# Mutating a minibinder against a DUF1722 domain-containing protein

The binder covered a largely helical surface of a DUF1722 domain-containing protein from Tumebacillus, where aromatic and aliphatic side chains lay among numerous arginines and lysines.

Target sequence: MRITDEEFWRTLQARRARVLGELRAREAETIALTELERLWYTCKFVVLEGDPASYFRIRELFNSHRKGQLTFEEVKAGVFQCFTHALTCPVQEPNLLNLLTHIWGFLRKHVHGEDDRAQVLRAIDALNGGDYTVVPDLYVLLDSLHFKYGKPNLLNPVLV

Starting binder, 93 residues: SSEEFAGMSVLELLDLFAEVAERMYAARNGGRGYDPDDEAEFMLLYLELAEELDERIKDNPEAEEIFDEADDVFDEDEDEFEELIDKLIEVIR

Predicted structure:
């Protein structure tokens, strides 16, 4: 494995277990469509981290509901099924390039500092070149930039 | 900005940007047969183009507003993204 940082993997796994526990508690509750959508928004990067297929399938489920092709109960069942699958998948290194580029795409318009932007882009370039040793520091960097430039609300729960 | 894009006009960059986004969306294939390396390639090019377009349109408030809206939805609503890029092209043209 190219990422040998044991604390990175331990922290990542602990966060994923914590989020899964919260999602299972919410599955047992009666929730409205708007609450399910907010829950999805909060969890989208943790889902993408584990299973990109589940990420895009959840989007497809919500789209099918909007088109009248699925009932809310069908969407809710499918979404929670995808949450459980994605959060129990072993995290694969190739998925992390995709994840970190999506997180940057989410943050980039808010990160106004040229040095901060350049630092992220250099790390993404290194990762794209096959240097996965940058991943733990890039996680920390993106989290710090979210805090520095982001709004305090539910914008980016994935990294904390 | 990248040297790679130095010889391209804003309209040429926007045409490429729309094509890259279309290829990115096609690679997603609703989660069926998805390969994260394939999408990541187009996502990286998308991000490079987005940085260049930010610089090229920074003095055009109407274009900036449309591009900011597109950037907000690129990963959430593919149809709206495509409509906003078409609108941006018309504003620049």
């Amino acid at each position: 494995m190219r990422i040998t940082d044991e604390e990175f993997w331990r922290t990542l796994q602990a966060r994923r277990a914590r989020v899964l526990g919260e999602l299972r508690a919410r599955e047992a509750e009666t929730i409205a469509l708007t609450e399910l959508e907010r829950l999805w928004y909060t969890c989208k990067f943790v889902v993408l981290e584990g299973d990109p297929a589940s990420y895009f399938r959840i989007r497809e489920l919500f789209n099918s509901h909007r088109k009248g092709q699925l009932t809310f109960e069908e969407v809710k069942a499918g979404v929670f099924q995808c949450f459980t699958h994605a959060l129990t998948c072993p995290v694969q290194e190739p998925n992390l390039l995709n994840l970190l580029t999506h997180i940057w795409g989410f943050l980039r318009k808010h990160v106004h500092g040229e040095d901060d932007r350049a630092q992220v882009l250099r790390a993404i370039d290194a990762l794209n070149g096959g240097d996965y040793t940058v991943v733990p520091d890039l996680y920390v960097l993106l989290d710090s930039l979210h805090f520095k430039y982001g709004k305090p609300n539910l914008l980016n729960p994935v990294l904390v | 900005s990248s040297e790679e894009f130095a010889g391209m006009s804003v309209l040429e960059l926007l045409d490429l940007f729309a094509e890259v986004a279309e290829r990115m969306y096609a690679a997603r294939n609703g989660g069926r047969g998805y390969d994260p390396d394939d999408e990541a390639e187009f996502m990286l090019l998308y991000l490079e183009l987005a940085e260049e377009l930010d610089e090229r349109i920074k003095d055009n408030p109407e274009a900036e507003e449309i591009f900011d809206e597109a950037d907000d939805v690129f990963d959430e609503d593919e149809d709206e993204f495509e409509e906003l890029i078409d609108k941006l092209i018309e504003v620049i043209r």

The binder's second helix lay against target Leu97, Thr101 and His102, its first helix and the following loop met Phe56, and its acidic residues reached Lys44, Arg59, Arg108 and Arg117. Each trial mutated the template, the best design up to that point. Mutated residues belong to the binder and their contact partners to the target. All structures and outcomes were computed, with designs judged at the predicted interface, and none was measured.

## 1. Glu76 to Asp

Binder Glu76, in the loop after the third helix, formed a salt bridge with target Lys44. Shortened to Asp, it performed on a par with the template in silico and was not adopted. The salt bridge persisted, suggesting that either acid could reach the lysine.

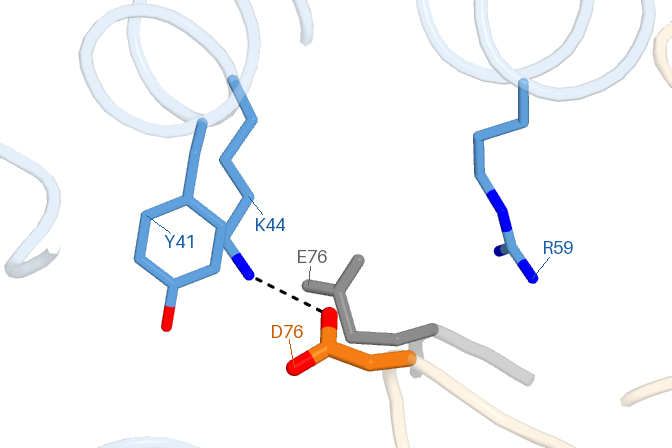
Glu76 to Asp near target Tyr41, Lys44 and Arg59, with the old side chain in gray, the new one in orange and target residues in blue. The close-ups each come from a single predicted structure, whose polar contacts are dashed; the text goes by what most predictions agree on, which may be fewer bonds.

## 2. Glu76 to Ala

Mutating Glu76 to Ala removed the carboxylate that paired with Lys44. This design underperformed in silico and was dropped. Its placement on the target was too uncertain to assign contacts, although the result was consistent with a need for negative charge here.

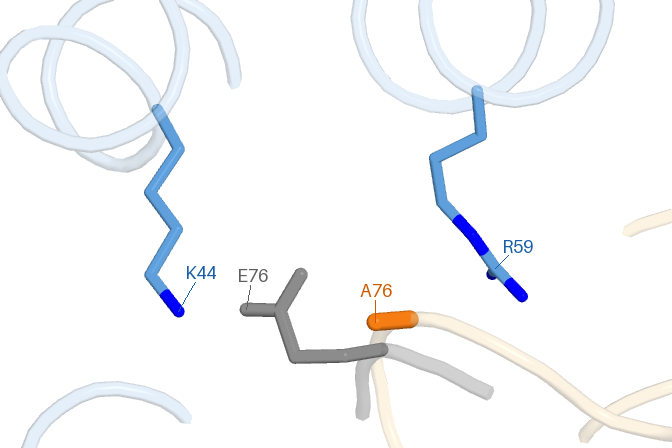
Glu76 to Ala, with target Lys44 and Arg59.

## 3. Tyr34 to Phe and Glu39 to Asp

Tyr34, in the first loop, rested against Pro52 and Phe56 and hydrogen-bonded to Asn98. Glu39, in the second helix, touched Phe56 and hydrogen-bonded to His102. Mutating them to Phe and Asp left performance in silico essentially unchanged, so the template stayed.

Phe34 kept the ring packing but lost the hydrogen bond, while Asp39 left Phe56 and bonded to both Asn98 and His102. Binder Glu78 lost its salt bridge to Arg59. Retaining an aromatic ring and an acid may have been enough, though opposing effects could have cancelled.

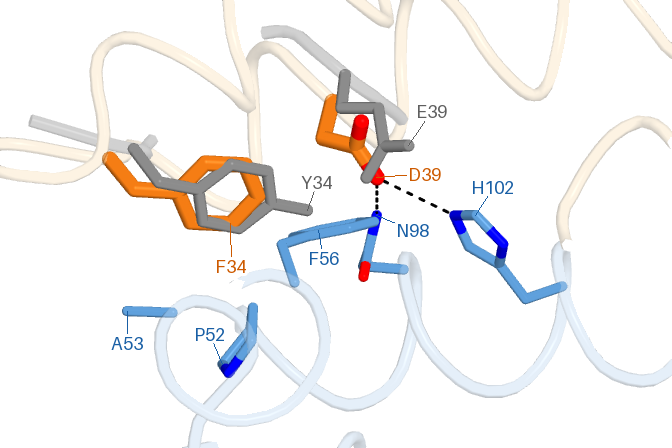
Tyr34 to Phe and Glu39 to Asp, with target Pro52, Phe56, Asn98 and His102.

## 4. Met43 to Leu and Glu51 to Asp

In the second helix, Met43 lay against Thr101 and His102, while Glu51 paired with Arg108 and Arg117 and touched Leu121. With Leu and Asp in their places, the design outperformed the template in silico and replaced it.

Leu43 kept the packing, and Asp51 kept the salt bridges without touching Leu121. Binder Asp68 gained a backbone hydrogen bond to Lys109, and binder Leu47 left Trp104. Less flexible side chains may have made similar contacts at a lower cost in ordering, but neither mutation could be credited alone.

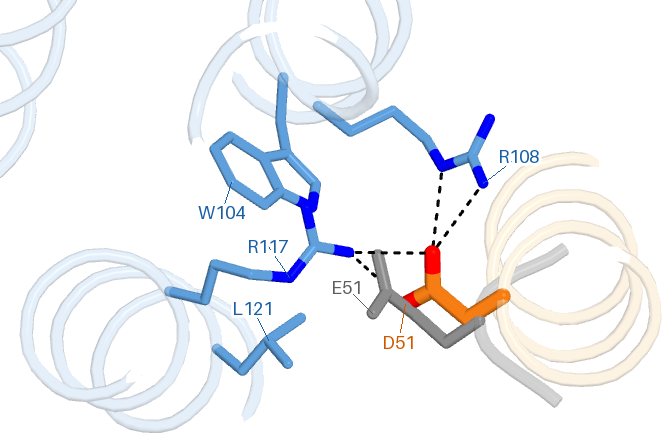
Glu51 to Asp, with target Trp104, Arg108, Arg117 and Leu121.

## 5. Leu44 to Arg

Leu44, in the second helix, was packed against Thr101 and Asn128. Arg at this position underperformed in silico and was discarded. It still met Asn128 but no longer Thr101, suggesting that a long, charged side chain covered this patch less well than a branched, nonpolar one.

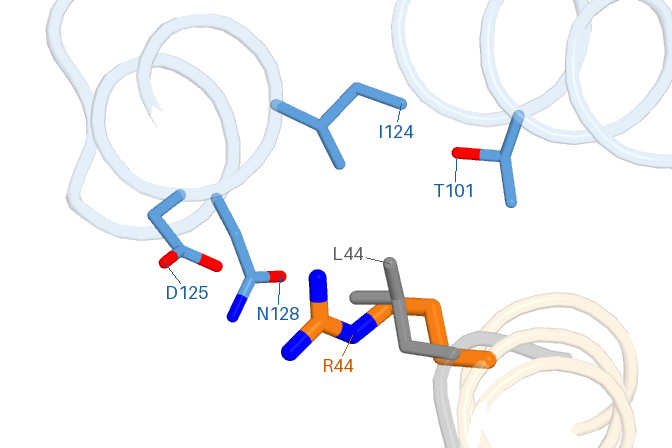
Leu44 to Arg, with target Thr101, Ile124 and Asn128.

## 6. Tyr34 to Arg and Ala50 to Ser

Tyr34 contacted Pro52, Phe56 and Asn98, and Ala50, in the second helix, made a backbone hydrogen bond to Arg108. Their mutation to Arg and Ser underperformed by a wide margin in silico, leaving the template in place.

Arg34 retained only Phe56. Ser50 hydrogen-bonded to Arg108, which gained packing from binder Leu47 but lost its salt bridge to binder Asp54. Either the missing ring or the rearrangement around Arg108 could have been responsible.

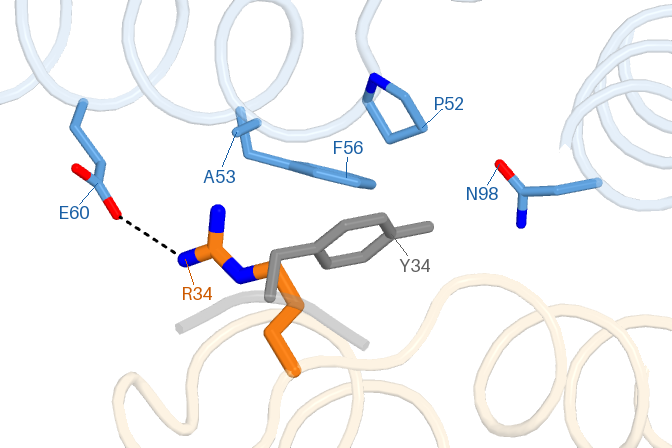
Tyr34 to Arg, with target Pro52, Phe56, Glu60 and Asn98.

## 7. Asp68 to Ser

Asp68, in the third helix, made a backbone hydrogen bond to Lys109. The Ser mutant roughly matched the template in silico and was not retained. It also hydrogen-bonded to Lys109, so a charge appeared unnecessary at this position.

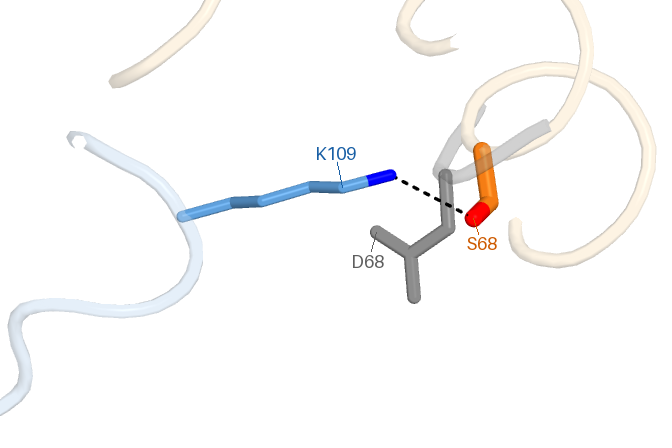
Asp68 to Ser, with target Lys109.

## 8. Glu76 to Arg

In this template, Glu76 paired with Lys44 and made a backbone hydrogen bond to Arg59. Reversing its charge with Arg produced a design that underperformed severely in silico and was rejected.

Arg76 found no stable partner, and binder Asp68, Phe74 and Asp75 lost contacts with Lys109, Gly105 and His102, respectively. Repulsion from Lys44 and Arg59 probably disturbed the loop, in keeping with the order of acid, then Ala, then Arg at this position.

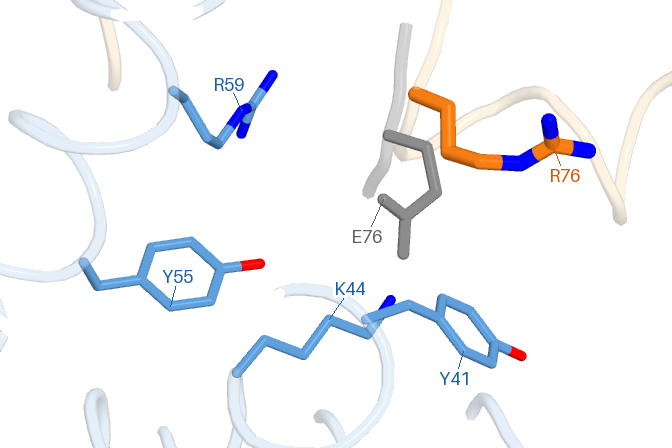
Glu76 to Arg, with target Tyr41, Lys44, Tyr55 and Arg59.

## 9. Arg28 to Leu

Arg28, in the first helix, leaned on Phe56 and had started out near the like-charged Arg59. In silico, the Leu mutant underperformed the template, which was kept.

Leu28 still met Phe56. Binder Asp71 gained a salt bridge to Lys109, but binder Phe74 and Asp75 lost contact with Gly105 and His102. A purely nonpolar side chain may have been a poor fit for the polar surroundings of Phe56.

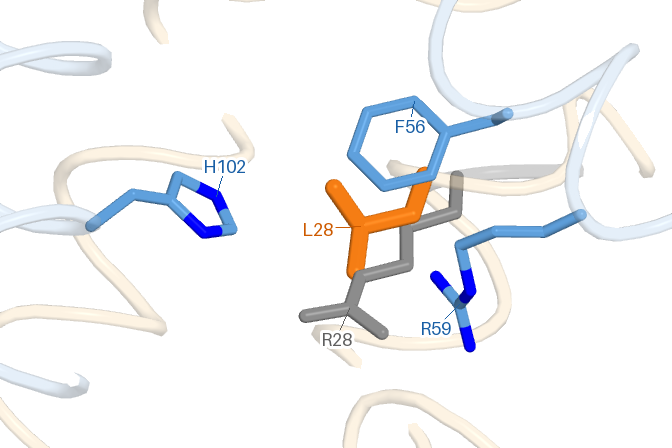
Arg28 to Leu, with target Phe56, Arg59 and His102.

## 10. Asp77 to Ser

Asp77, in the loop before the fourth helix, only grazed Arg59. Its mutation to Ser underperformed in silico and was not carried forward.

Ser77 was equally peripheral, but binder Glu76 switched its salt bridge from Lys44 to Arg59, and binder Phe74 left Gly105. Asp77 may therefore have acted indirectly, through the loop's shape or overall charge.

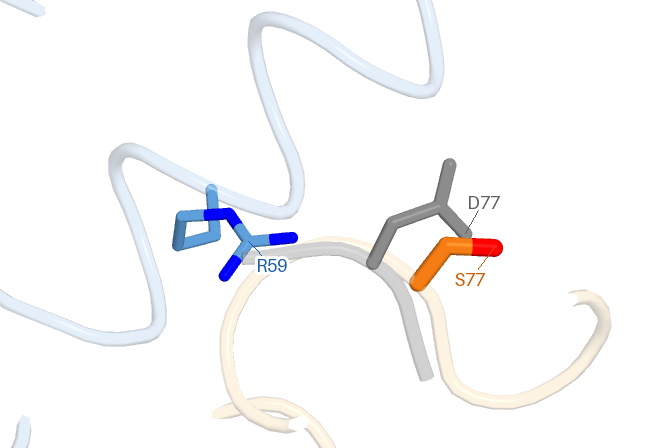
Asp77 to Ser, with target Arg59.

## 11. Tyr34 to Leu and Asp75 to Glu

Tyr34 spanned Pro52, Phe56 and Asn98, while loop residue Asp75 hydrogen-bonded to Tyr55 and His102 and made a backbone hydrogen bond to Arg59. The Leu and Glu double mutant underperformed in silico and was set aside.

Leu34 made no lasting contact. Glu75 lay against Arg59 and kept the backbone bond, but lost Tyr55 and His102. Both positions gave up interactions, perhaps because Leu lacked a flat ring and Glu was too long, and their effects could not be separated.

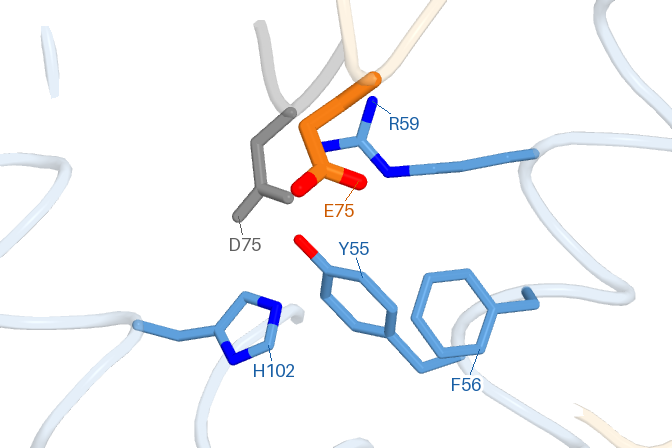
Asp75 to Glu, with target Tyr55, Phe56, Arg59 and His102.

## 12. Glu39 to Lys

Glu39 now touched Phe56 and hydrogen-bonded to Asn98 and His102. When it was mutated to Lys, the design underperformed in silico and the template stood. Lys39 merely brushed Asn98, and binder Asp68 lost its bond to Lys109. An amine probably could not replace a carboxylate as the hydrogen-bond acceptor at this site.

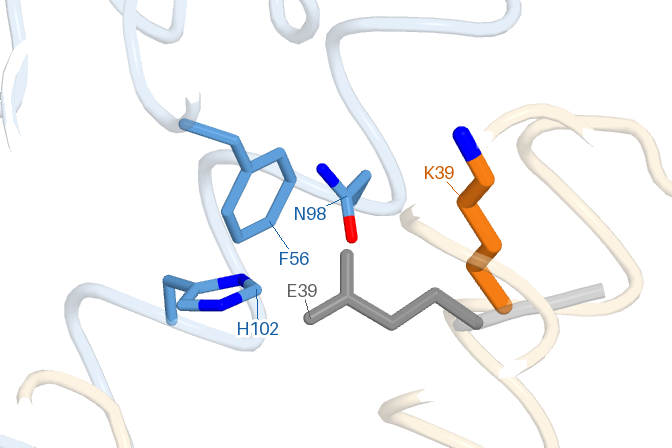
Glu39 to Lys, with target Phe56, Asn98 and His102.

## 13. Glu39 to Ser

The same Glu39, bridging Asn98 and His102 beside Phe56, was mutated to Ser. This design underperformed in silico and was not kept.

Ser39 bonded only to Asn98, while binder Arg28 took up a hydrogen bond to His102. Of the residues tried at position 39, only the acids engaged both Asn98 and His102, which may explain the result.

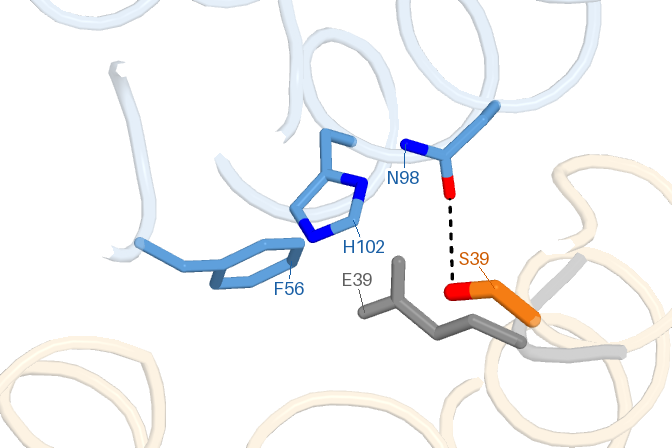
Glu39 to Ser, with target Phe56, Asn98 and His102.

## 14. Arg28 to Gln

Arg28, resting on Phe56, was mutated to Gln. The design substantially outperformed the template in silico and became the new one.

Gln28 kept the Phe56 packing and added a hydrogen bond to Arg59. Binder Asp75 gained packing against Tyr55 and exchanged its backbone bond to Arg59 for a salt bridge, while the backbone bond of binder Glu76 moved from Arg59 to Asn63. Removing positive charge was unlikely to be the whole reason, since Leu had done that too. The amide's ability to bond to Arg59 probably mattered.

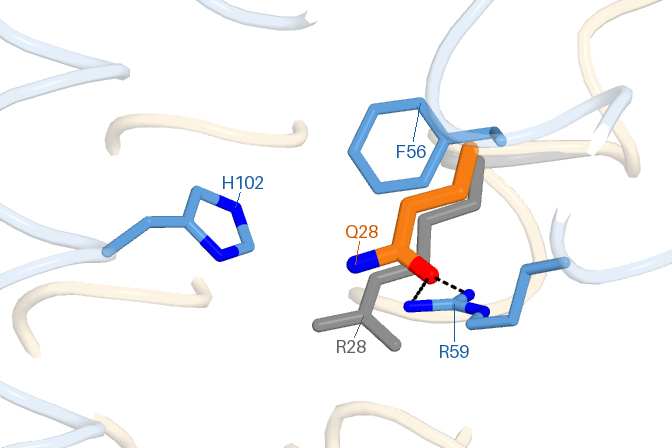
Arg28 to Gln, with target Phe56, Arg59 and His102.

## 15. Gln28 to Glu

Gln28, which touched Phe56 and hydrogen-bonded to Arg59, was mutated to the similarly shaped Glu. In silico this underperformed markedly, and Gln stayed.

Glu28 kept the packing and formed a salt bridge with Arg59, so its direct contacts did not explain the decline. Possibly the charge was costly to bury beside Phe56 or repelled the binder's own acidic residues.

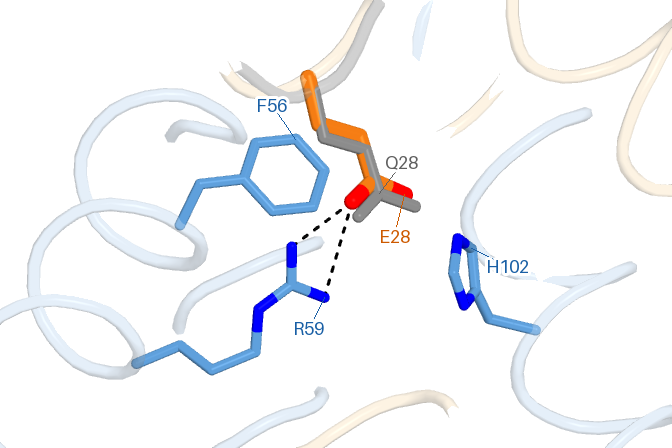
Gln28 to Glu, with target Phe56, Arg59 and His102.

## 16. Gly31 to Pro

Gly31, in the first loop, lay at the fringe of Ala53, Phe56 and Arg57. The Pro mutant outperformed the template in silico and was carried forward.

Pro31 had no persistent target contact. However, binder Pro36 gained a backbone hydrogen bond to Asn98, binder Ala40 settled against Leu97, and binder Arg32 moved away from the like-charged Arg57. Binder Glu39 and Phe74 lost packing with Phe56 and Gly105. Proline restricts the backbone and may have held the loop in a more favorable shape.

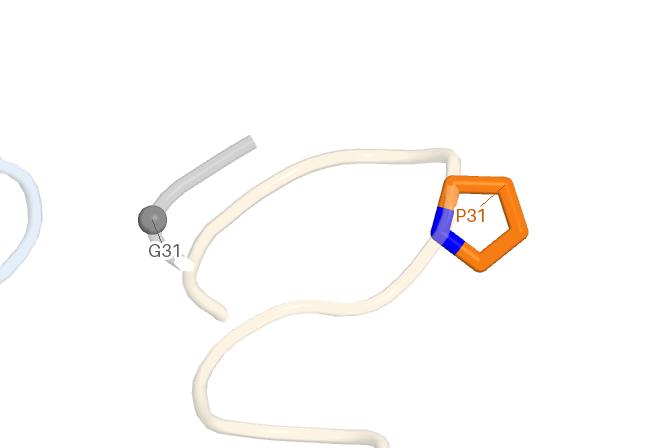
Gly31 to Pro, with the old binder laid onto the new pose and no target residue close enough to be drawn.

## 17. Phe74 to Val

Phe74, in the third helix, was in only marginal contact with Arg59 and Gly105. Mutation to Val made no appreciable difference in silico, and the template was unchanged. Val74 skimmed Arg59, and binder Asp68 gained a salt bridge to Lys109. The ring apparently contributed little to this interface.

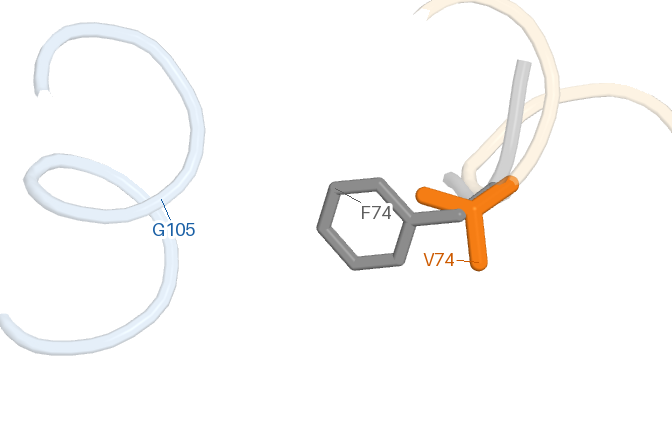
Phe74 to Val, with target Gly105.

## 18. Gln28 to Met and Asp71 to Tyr

Gln28 contacted Phe56 and Arg59, and Asp71, in the third helix, formed a salt bridge with Arg108. Mutated to Met and Tyr, they gave a design that greatly underperformed in silico and was dropped.

Met28 kept Phe56 but lost the Arg59 bond. Tyr71 hydrogen-bonded to Arg108 and the Gly105 backbone and lay against Arg108 and Lys109, at the expense of the salt bridge. Binder Asp75 lost Tyr55, and binder Pro36 lost Asn98. The new contacts seemingly failed to offset these losses, but neither mutation could be singled out.

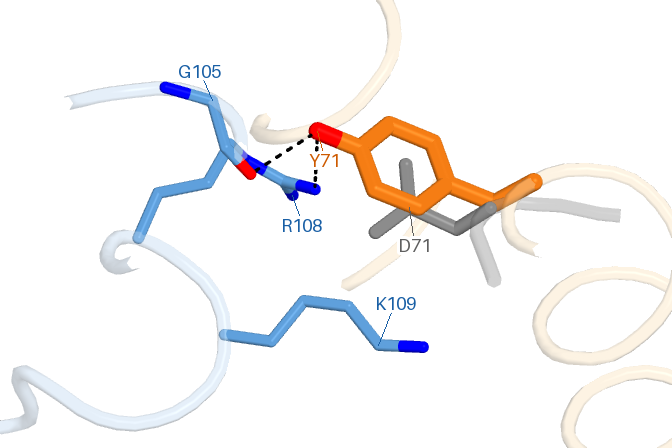
Asp71 to Tyr, with target Gly105, Arg108 and Lys109.

## Final design and the target's preferences

The best design came from trial 16 and carried Arg28 to Gln, Gly31 to Pro, Met43 to Leu and Glu51 to Asp. It far outperformed the starting binder in silico, and its interface was predicted with confidence.

Final sequence: SSEEFAGMSVLELLDLFAEVAERMYAAQNGPRGYDPDDEAEFLLLYLELADELDERIKDNPEAEEIFDEADDVFDEDEDEFEELIDKLIEVIR

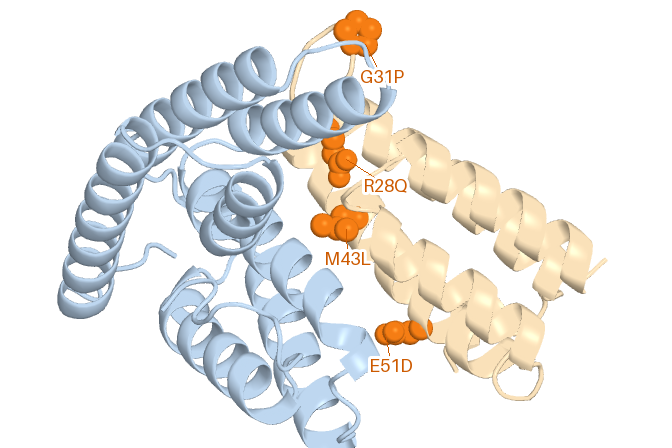
The final complex, with the target in pale blue, the binder in pale orange and side chains that differ from the start as orange spheres.

Around target Phe56, the predictions favored a neutral amide at binder position 28 to bond with Arg59, and Pro at 31 to shape the loop. An acid at 39 served Asn98 and His102. An aromatic ring at 34 also appeared preferable, although that position was only mutated alongside others. Leucines at 43 and 44 covered Thr101 and its neighbors.

The target's basic residues were best met by acids. In the final model, binder Asp51, Asp54 and Asp71 surrounded Arg108, with Asp51 also reaching Arg117, while Asp72, Asp75, Asp77 and Asp79 paired with Lys109, Arg59, Arg66 and Lys67, respectively. Position 76 favored an acid too, though its final contact was a backbone bond to Asn63. Positions 68 and 74 tolerated the smaller residues tried.

The predictions argued against positive charge at 39, 44 and 76, against removing the acids at 39, 76 and 77, and against Arg, Leu or Glu in place of Gln28, where even a new salt bridge did not make a better design.